Nanobody variants against a Basidiomycota ACB domain-containing protein

The target is an ACB domain-containing protein from Basidiomycota: MRYTSAQFDKAVATVGQLPKDGPVKPSQPDQLVFYGLYKQATVGDVNTSRPGMMDFVGKAKWDAWKNNEGLSSDDAKSKYVEAFLDILAKNDNEEGAKYKAEIEFA

The starting nanobody, numbered sequentially along its chain, is: QGQLVESGGGLVQPGGSLRLSCADAGDDIRLHTTAWYRQAPGKERELVARITALGDIKYADFVKGRFTISRDNAKSTLYLQMNSLKPEDTAMYYCARGEPHFLGEVYWGQGTRVTVSA

Modelled complex:
Amino acid sequence: MRYTSAQFDKAVATVGQLPKDGPVKPSQPDQLVFYGLYKQATVGDVNTSRPGMMDFVGKAKWDAWKNNEGLSSDDAKSKYVEAFLDILAKNDNEEGAKYKAEIEFA
Amino acid sequence: QGQLVESGGGLVQPGGSLRLSCADAGDDIRLHTTAWYRQAPGKERELVARITALGDIKYADFVKGRFTISRDNAKSTLYLQMNSLKPEDTAMYYCARGEPHFLGEVYWGQGTRVTVSA
């Protein structure tokens, strides 16, 4: 386990409160990766049926979750933190550096 | 996605108290922005109180210190302690939870009714 549950909690809270007009802007594919790891970490393996054909967003979310099937909660948490920190590292800005420090010392 | 279930509503006299609960059976509410809304007959749904995942709390102006939002992370439960209730607080009270990864997605409970009358 590379990151703690406290670091995971901080990362999730930070992602969910990112200013929409701020310099840290995860892409839609990035947000699906975060969502899928979040569900694996907090719920475990997918436990619902894949949504029907007219629910395109629901299918994308379910597929992102299913993609992590088999990961332990601790591994999924670590991968979540890693994924967000990778986004911050790609965008060398003051706000991102603040979030990185807050997560690392959580 | 987990389902939000409100409870604790009922009939109470003016000046009385109620504690509303909202359980999220399939998710961890401490990682979400969660809120209480209310809707009186013939009126629009309005925010009562919200608490963010980071713990920041906001109350509507009409609350004026009478209500307290809180959560119990171990039970994955959101609370609204309502004191000094007034007839104008009569409404259906709804629990709401935001999705942290997709802005604009809000999940609603079925609501619990609060009636304040003499």
């Amino acid at each position: 386990m590379r990151y703690t549950s406290a670091q995971f909690d901080k990362a999730v809270a930070t992602v969910g409160q990112l200013p929409k007009d701020g310099p840290v802007k995860p892409s839609q594919p990035d947000q699906l990766v975060f969502y899928g790891l979040y569900k694996q970490a907090t719920v475990g393996d997918v436990n619902t049926s894949r949504p029907g054909m007219m629910d395109f967003v629901g299918k994308a979310k379910w597929d992102a979750w299913k993609n992590n099937e088999g990961l332990s909660s601790d591994d999924a948490k670590s991968k979540y933190v890693e994924a967000f920190l990778d986004i911050l590292a790609k965008n060398d800005n003051e706000e991102g550096a603040k979030y990185k420090a807050e997560i690392e010392f959580a | 996605q987990g389902q939000l279930v409100e409870s604790g509503g009922g009939l109470v006299q003016p000046g009385g108290s109620l504690r509303l609960s909202c359980a999220d059976a399939g998710d961890d509410i401490r990682l979400h922005t969660t809120a209480w809304y209310r809707q009186a007959p013939g009126k629009e749904r309005e925010l009562v109180a919200r608490i963010t995942a980071l713990g920041d709390i906001k109350y509507a102006d009409f609350v004026k210190g009478r209500f307290t939002i809180s959560r119990d992370n171990a039970k994955s439960t959101l609370y609204l302690q309502m004191n000094s209730l007034k007839p104008e607080d009569t409404a259906m009270y709804y629990c709401a939870r935001g999705e942290p990864h997709f802005l604009g997605e809000v999940y609603w409970g079925q609501g619990t009714r609060v009636t304040v009358s003499a």

All structures and effects on binding described here are computed, and none has been tested experimentally.

L103P, in CDR3, is predicted to improve binding greatly over the starting design, and it is carried forward. The leucine only grazes target K20 and the proline only grazes target Q31, so direct contacts explain little. Proline restricts the backbone, and it may steady the loop that presents binder H101 and F102.

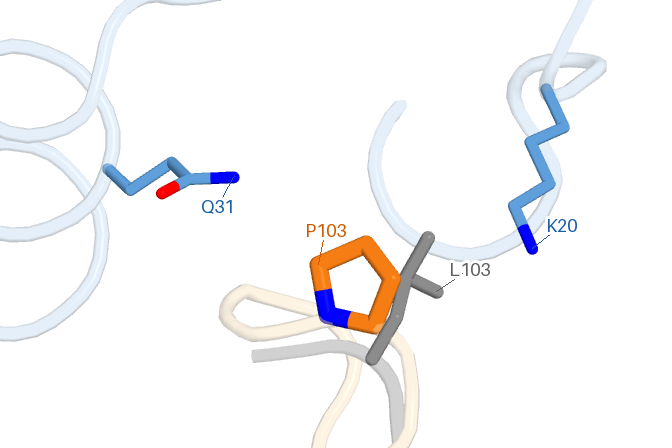
L103P near target K20 and Q31, with the old side chain in gray, the new one in orange and target residues in blue. The close-ups each come from a single predicted structure, whose polar contacts are dashed; only those that persist from model to model count as bonds in the text.

With G104D next door, the modelled interface is about as good as before, and glycine stays. The aspartate brushes target K20, where glycine has no steady partner. CDR2 gains contacts with target Q17 and K10, but binder E99 and Y107 lose theirs with target Y35 and K61, respectively, so the changes may cancel.

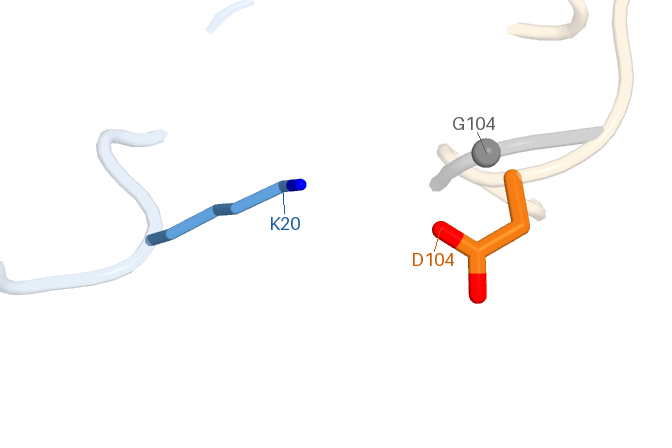
G104D beside target K20.

P100Y is predicted to impair binding severely. The proline lies lightly against target V12, V15 and G16, while the tyrosine variant cannot be placed reliably. There may be no room for a large ring so near that helix, or the loop may need proline's rigidity.

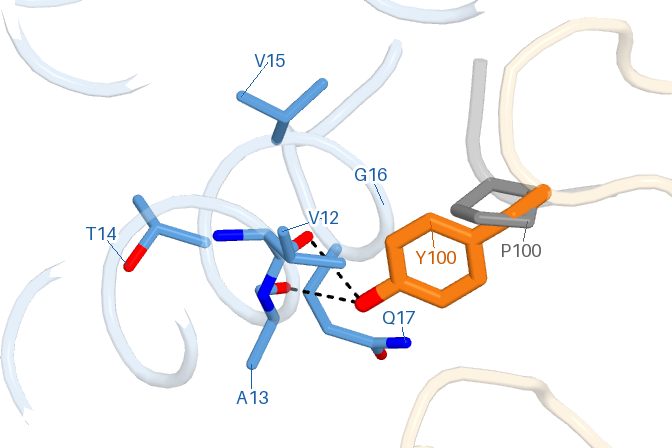
P100Y with target residues V12 through Q17.

In CDR1, D27Y leaves predicted binding essentially unchanged and is not kept. The aspartate rests against target Y38 and hydrogen-bonds to it, whereas the tyrosine just reaches target K39. Giving up that bond at no apparent cost suggests that it contributes little.

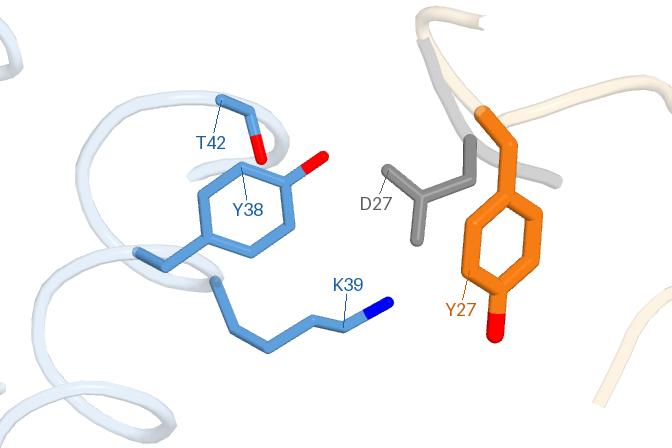
D27Y near target Y38, K39 and T42.

The modelled interface deteriorates sharply with H101F. The histidine sits among target F34, Y35, Y38 and Y80 and hydrogen-bonds to Y80. Phenylalanine yields no dependable binding pose, perhaps because its ring is somewhat larger and lacks the nitrogens needed for that bond.

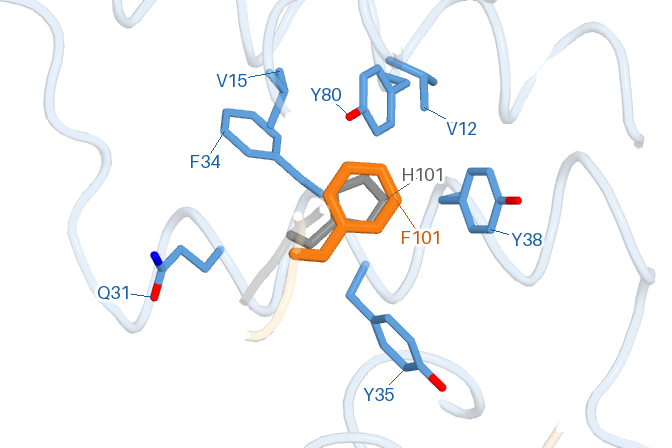
H101F overlaid on the earlier design's pose, with target residues including F34, Y35, Y38 and Y80.

H101A is also predicted to impair binding greatly. Alanine still meets target F34 and Y35, but loses the contacts with Y38 and Y80, including the hydrogen bond. Among other shifts, binder L54 lets go of target Q17. A methyl group probably leaves this aromatic pocket underfilled.

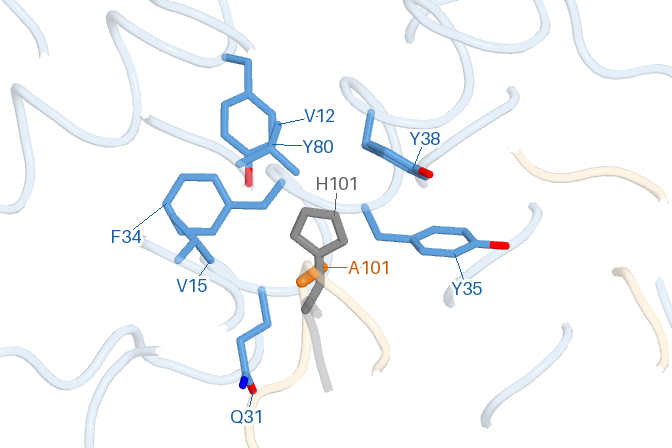
H101A among target residues including F34, Y35, Y38 and Y80.

With E99I, the modelled interface deteriorates badly. The glutamate lies against target Y35, and the isoleucine variant has no trustworthy placement. A branched, nonpolar side chain may be a poor substitute for a flexible one with a charged tip.

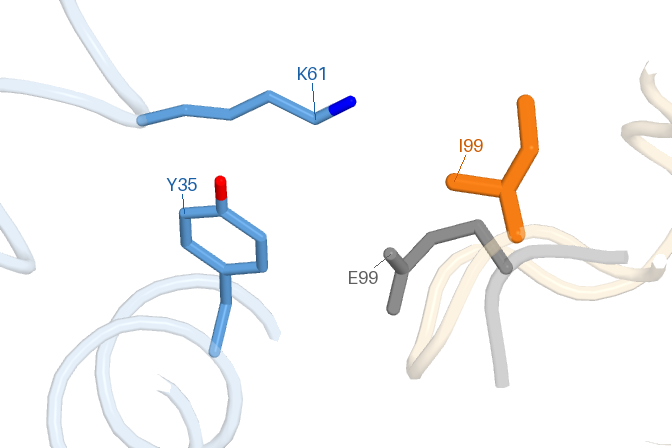
E99I near target Y35 and K61.

E99G is predicted to impair binding as well, though less severely. Glycine gives up the packing against target Y35, and binder Y107 loses its hydrogen bond to target K61. New CDR2 contacts with target Q17 and K10 apparently do not make up the difference.

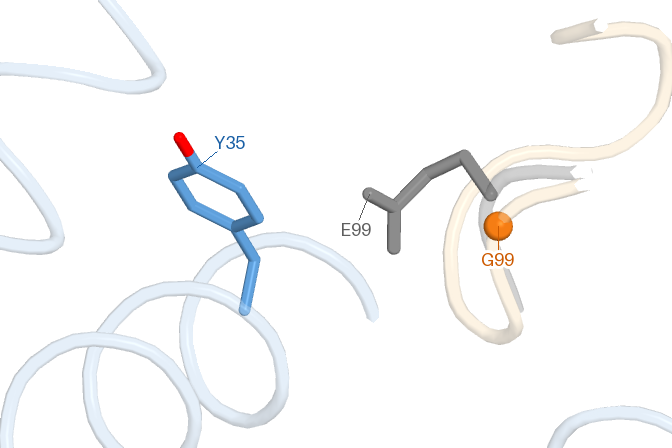
E99G beside target Y35.

T52V, in CDR2, improves the modelled interface and joins L103P in the best design so far. Threonine only skims target Q17 here, while valine, similar in shape but with a methyl in place of the hydroxyl, packs against it. The backbone hydrogen bond to Q17 moves from binder L54 to A53, and L54 trades its packing against Q17 for target D9. The loop may sit better this way, although binder D27 loses its bond to target Y38.

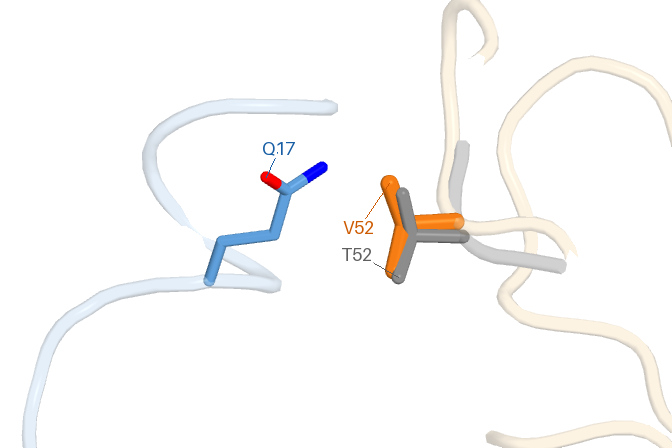
T52V beside target Q17.

F102R is predicted to impair binding drastically. The phenylalanine nestles among target Q31, L32, Y35 and K61, and with arginine no reliable pose emerges. The likely trouble is the loss of a hydrophobic ring, together with a positive charge brought close to that lysine.

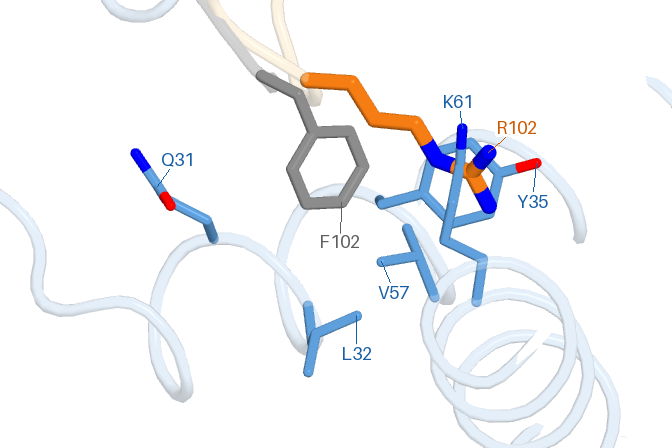
F102R overlaid on the earlier design's pose, with target Q31, L32, Y35, V57 and K61.

Under L31K, the modelled interface deteriorates greatly. The CDR1 leucine touches target D9, V12 and Y38. Lysine keeps Y38 and forms a salt bridge with D9, but it loses V12, and binder R30 loses its own bridge to D9. The new ion pair seems merely to replace an existing one, at the price of hydrophobic packing.

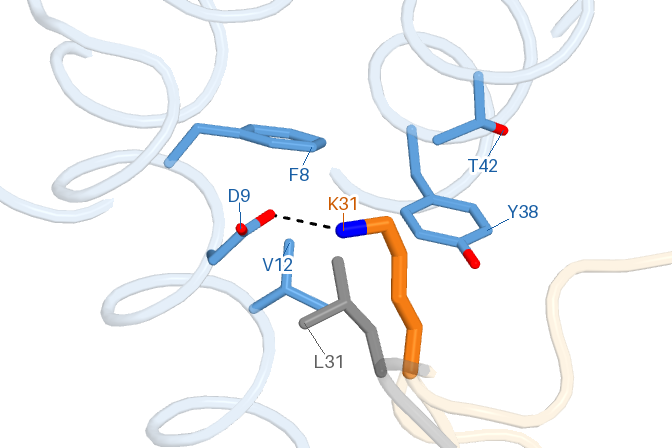
L31K with target F8, D9, V12, Y38 and T42.

D27Q is predicted to improve binding and is carried forward. In the best design so far, the aspartate has been making a salt bridge with target K39, yet the glutamine that replaces it has no persistent target contact. The contacts do not explain this gain.

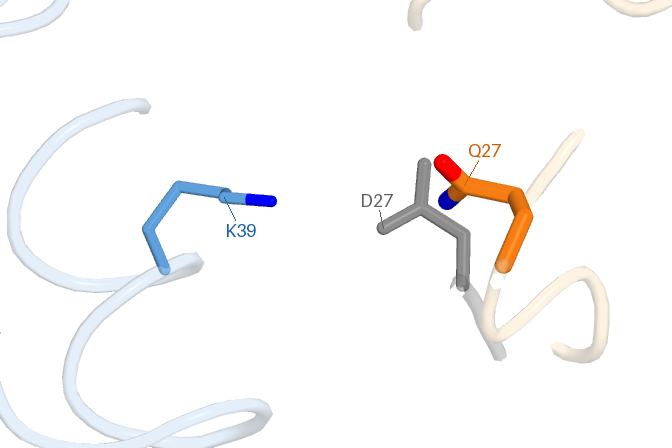
D27Q near target K39.

The modelled interface deteriorates with H32L. The histidine hydrogen-bonds to target Y38, which leucine hardly reaches, and binder P100 also comes away from target V12. This CDR1 position appears to suit a side chain that can offer the tyrosine a polar partner.

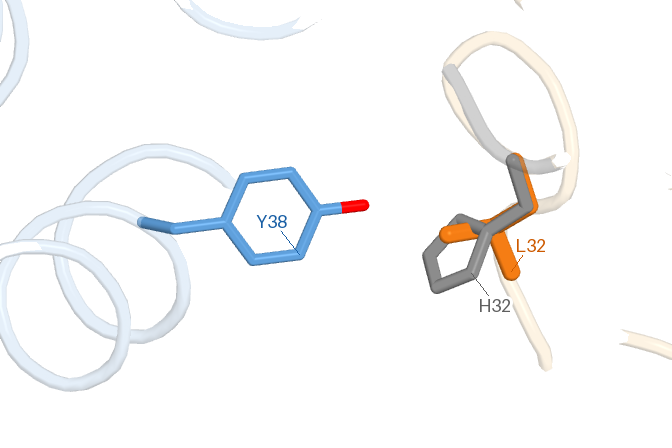
H32L beside target Y38.

Back in CDR3, F102V is predicted to impair binding severely. Valine retains the contact with target K61 but not those with Q31, L32 and Y35, and binder P100 loses its packing against target V12. Hydrophobicity alone seems insufficient, and the patch probably needs the reach and broad face of the ring.

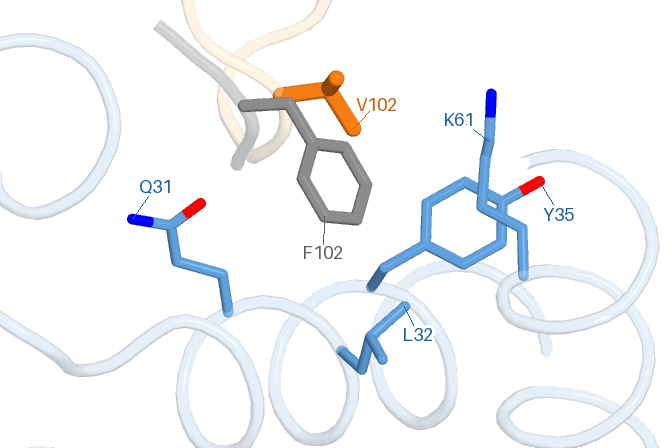
F102V with target Q31, L32, Y35 and K61.

V52T, which restores the starting residue, makes the modelled interface deteriorate sharply. Both side chains pack against target Q17 in this background, and binder L54 regains its contacts there. Farther away, however, binder L31 loses target Y38 and binder P100 loses target V12. Valine's advantage may therefore lie in how the whole nanobody sits.

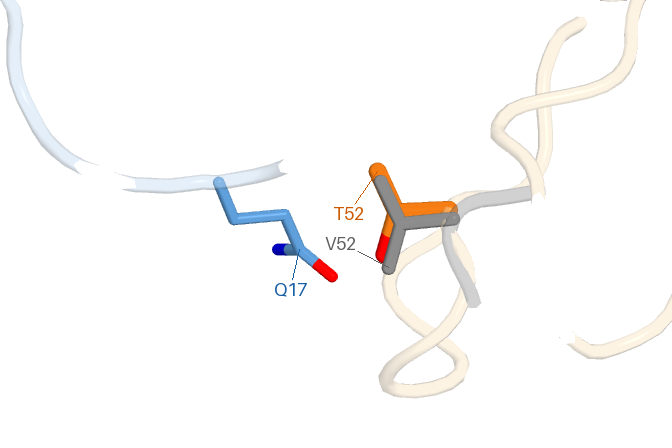
V52T beside target Q17.

The neighbouring swap A53S is predicted to impair binding. Serine exchanges alanine's packing against target A13 for a hydrogen bond to target Q17, and binder L54 loses contact with target K10. A bond that must compete with water may be worth less than the close nonpolar fit it replaces.

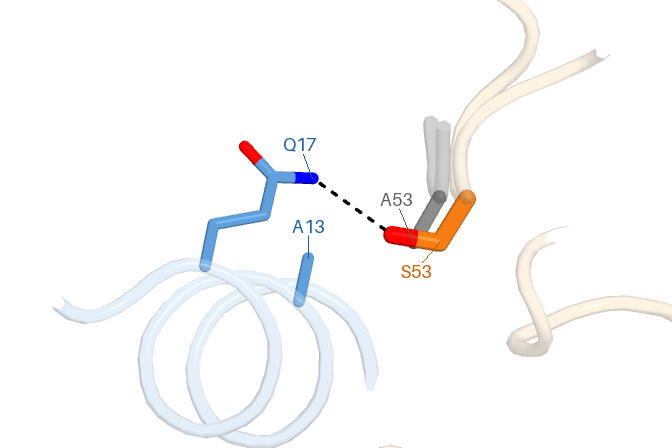
A53S with target A13 and Q17.

When H101F is tried again, now alongside T52V and D27Q, the modelled interface again deteriorates greatly. Histidine holds the same aromatic contacts and the bond to target Y80, while the phenylalanine variant still cannot be placed with confidence. The gains in the other loops apparently do not relax the preference for histidine.

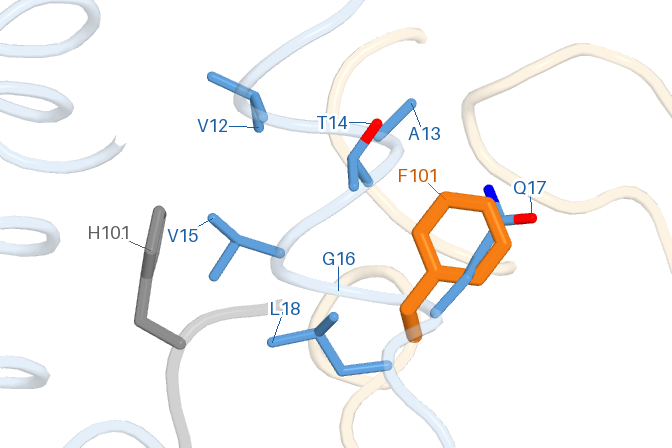
H101F overlaid on the earlier design's pose, with target residues V12 through L18.

The best design overall is D27Q+T52V+L103P. Its interface is modelled with confidence, and it is predicted to bind far better than the starting nanobody. Its sequence is: QGQLVESGGGLVQPGGSLRLSCADAGQDIRLHTTAWYRQAPGKERELVARIVALGDIKYADFVKGRFTISRDNAKSTLYLQMNSLKPEDTAMYYCARGEPHFPGEVYWGQGTRVTVSA

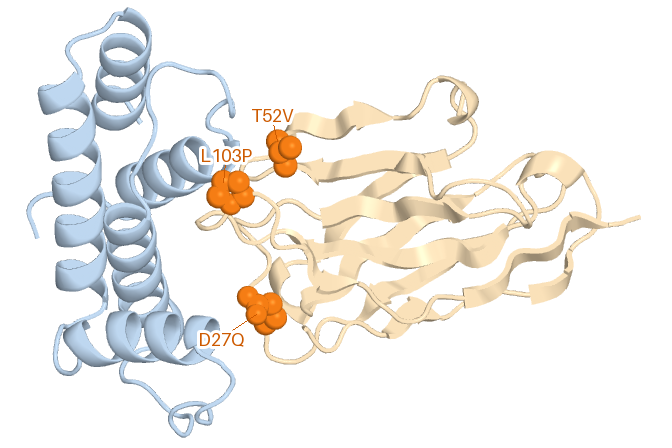
The whole final complex, with the target in pale blue, the binder in pale orange and side chains that differ from the start as orange spheres.

Against this target, the predictions favor a binder anchored by CDR3. Position 101 wants histidine, which fits among target F34, Y35, Y38 and Y80 and hydrogen-bonds to Y80. Position 102 wants a large hydrophobic ring across target Q31, L32, Y35 and K61. Around these, the models prefer glutamate at 99 against target Y35, proline at 100 by target V12, and proline at 103, probably for loop shape. Binder E105 pairs with target K61 and binder R30 with target D9, though neither is varied here.

In the other loops, the predictions favor leucine at 31 against target D9, V12 and Y38, a hydrogen-bonding histidine at 32, and small nonpolar side chains at 52 and 53 against target Q17 and A13, with binder L54 packing alongside. Position 27 is more tolerant and does best with glutamine among the residues tried. The swaps to avoid are those that put a positive charge at 31 or 102, bulk at 100, a hydroxyl at 52 or 53, a nonpolar residue at 32, 99 or 101, or a smaller side chain at 101 or 102. A new salt bridge or hydrogen bond does not pay in these models when it displaces existing packing.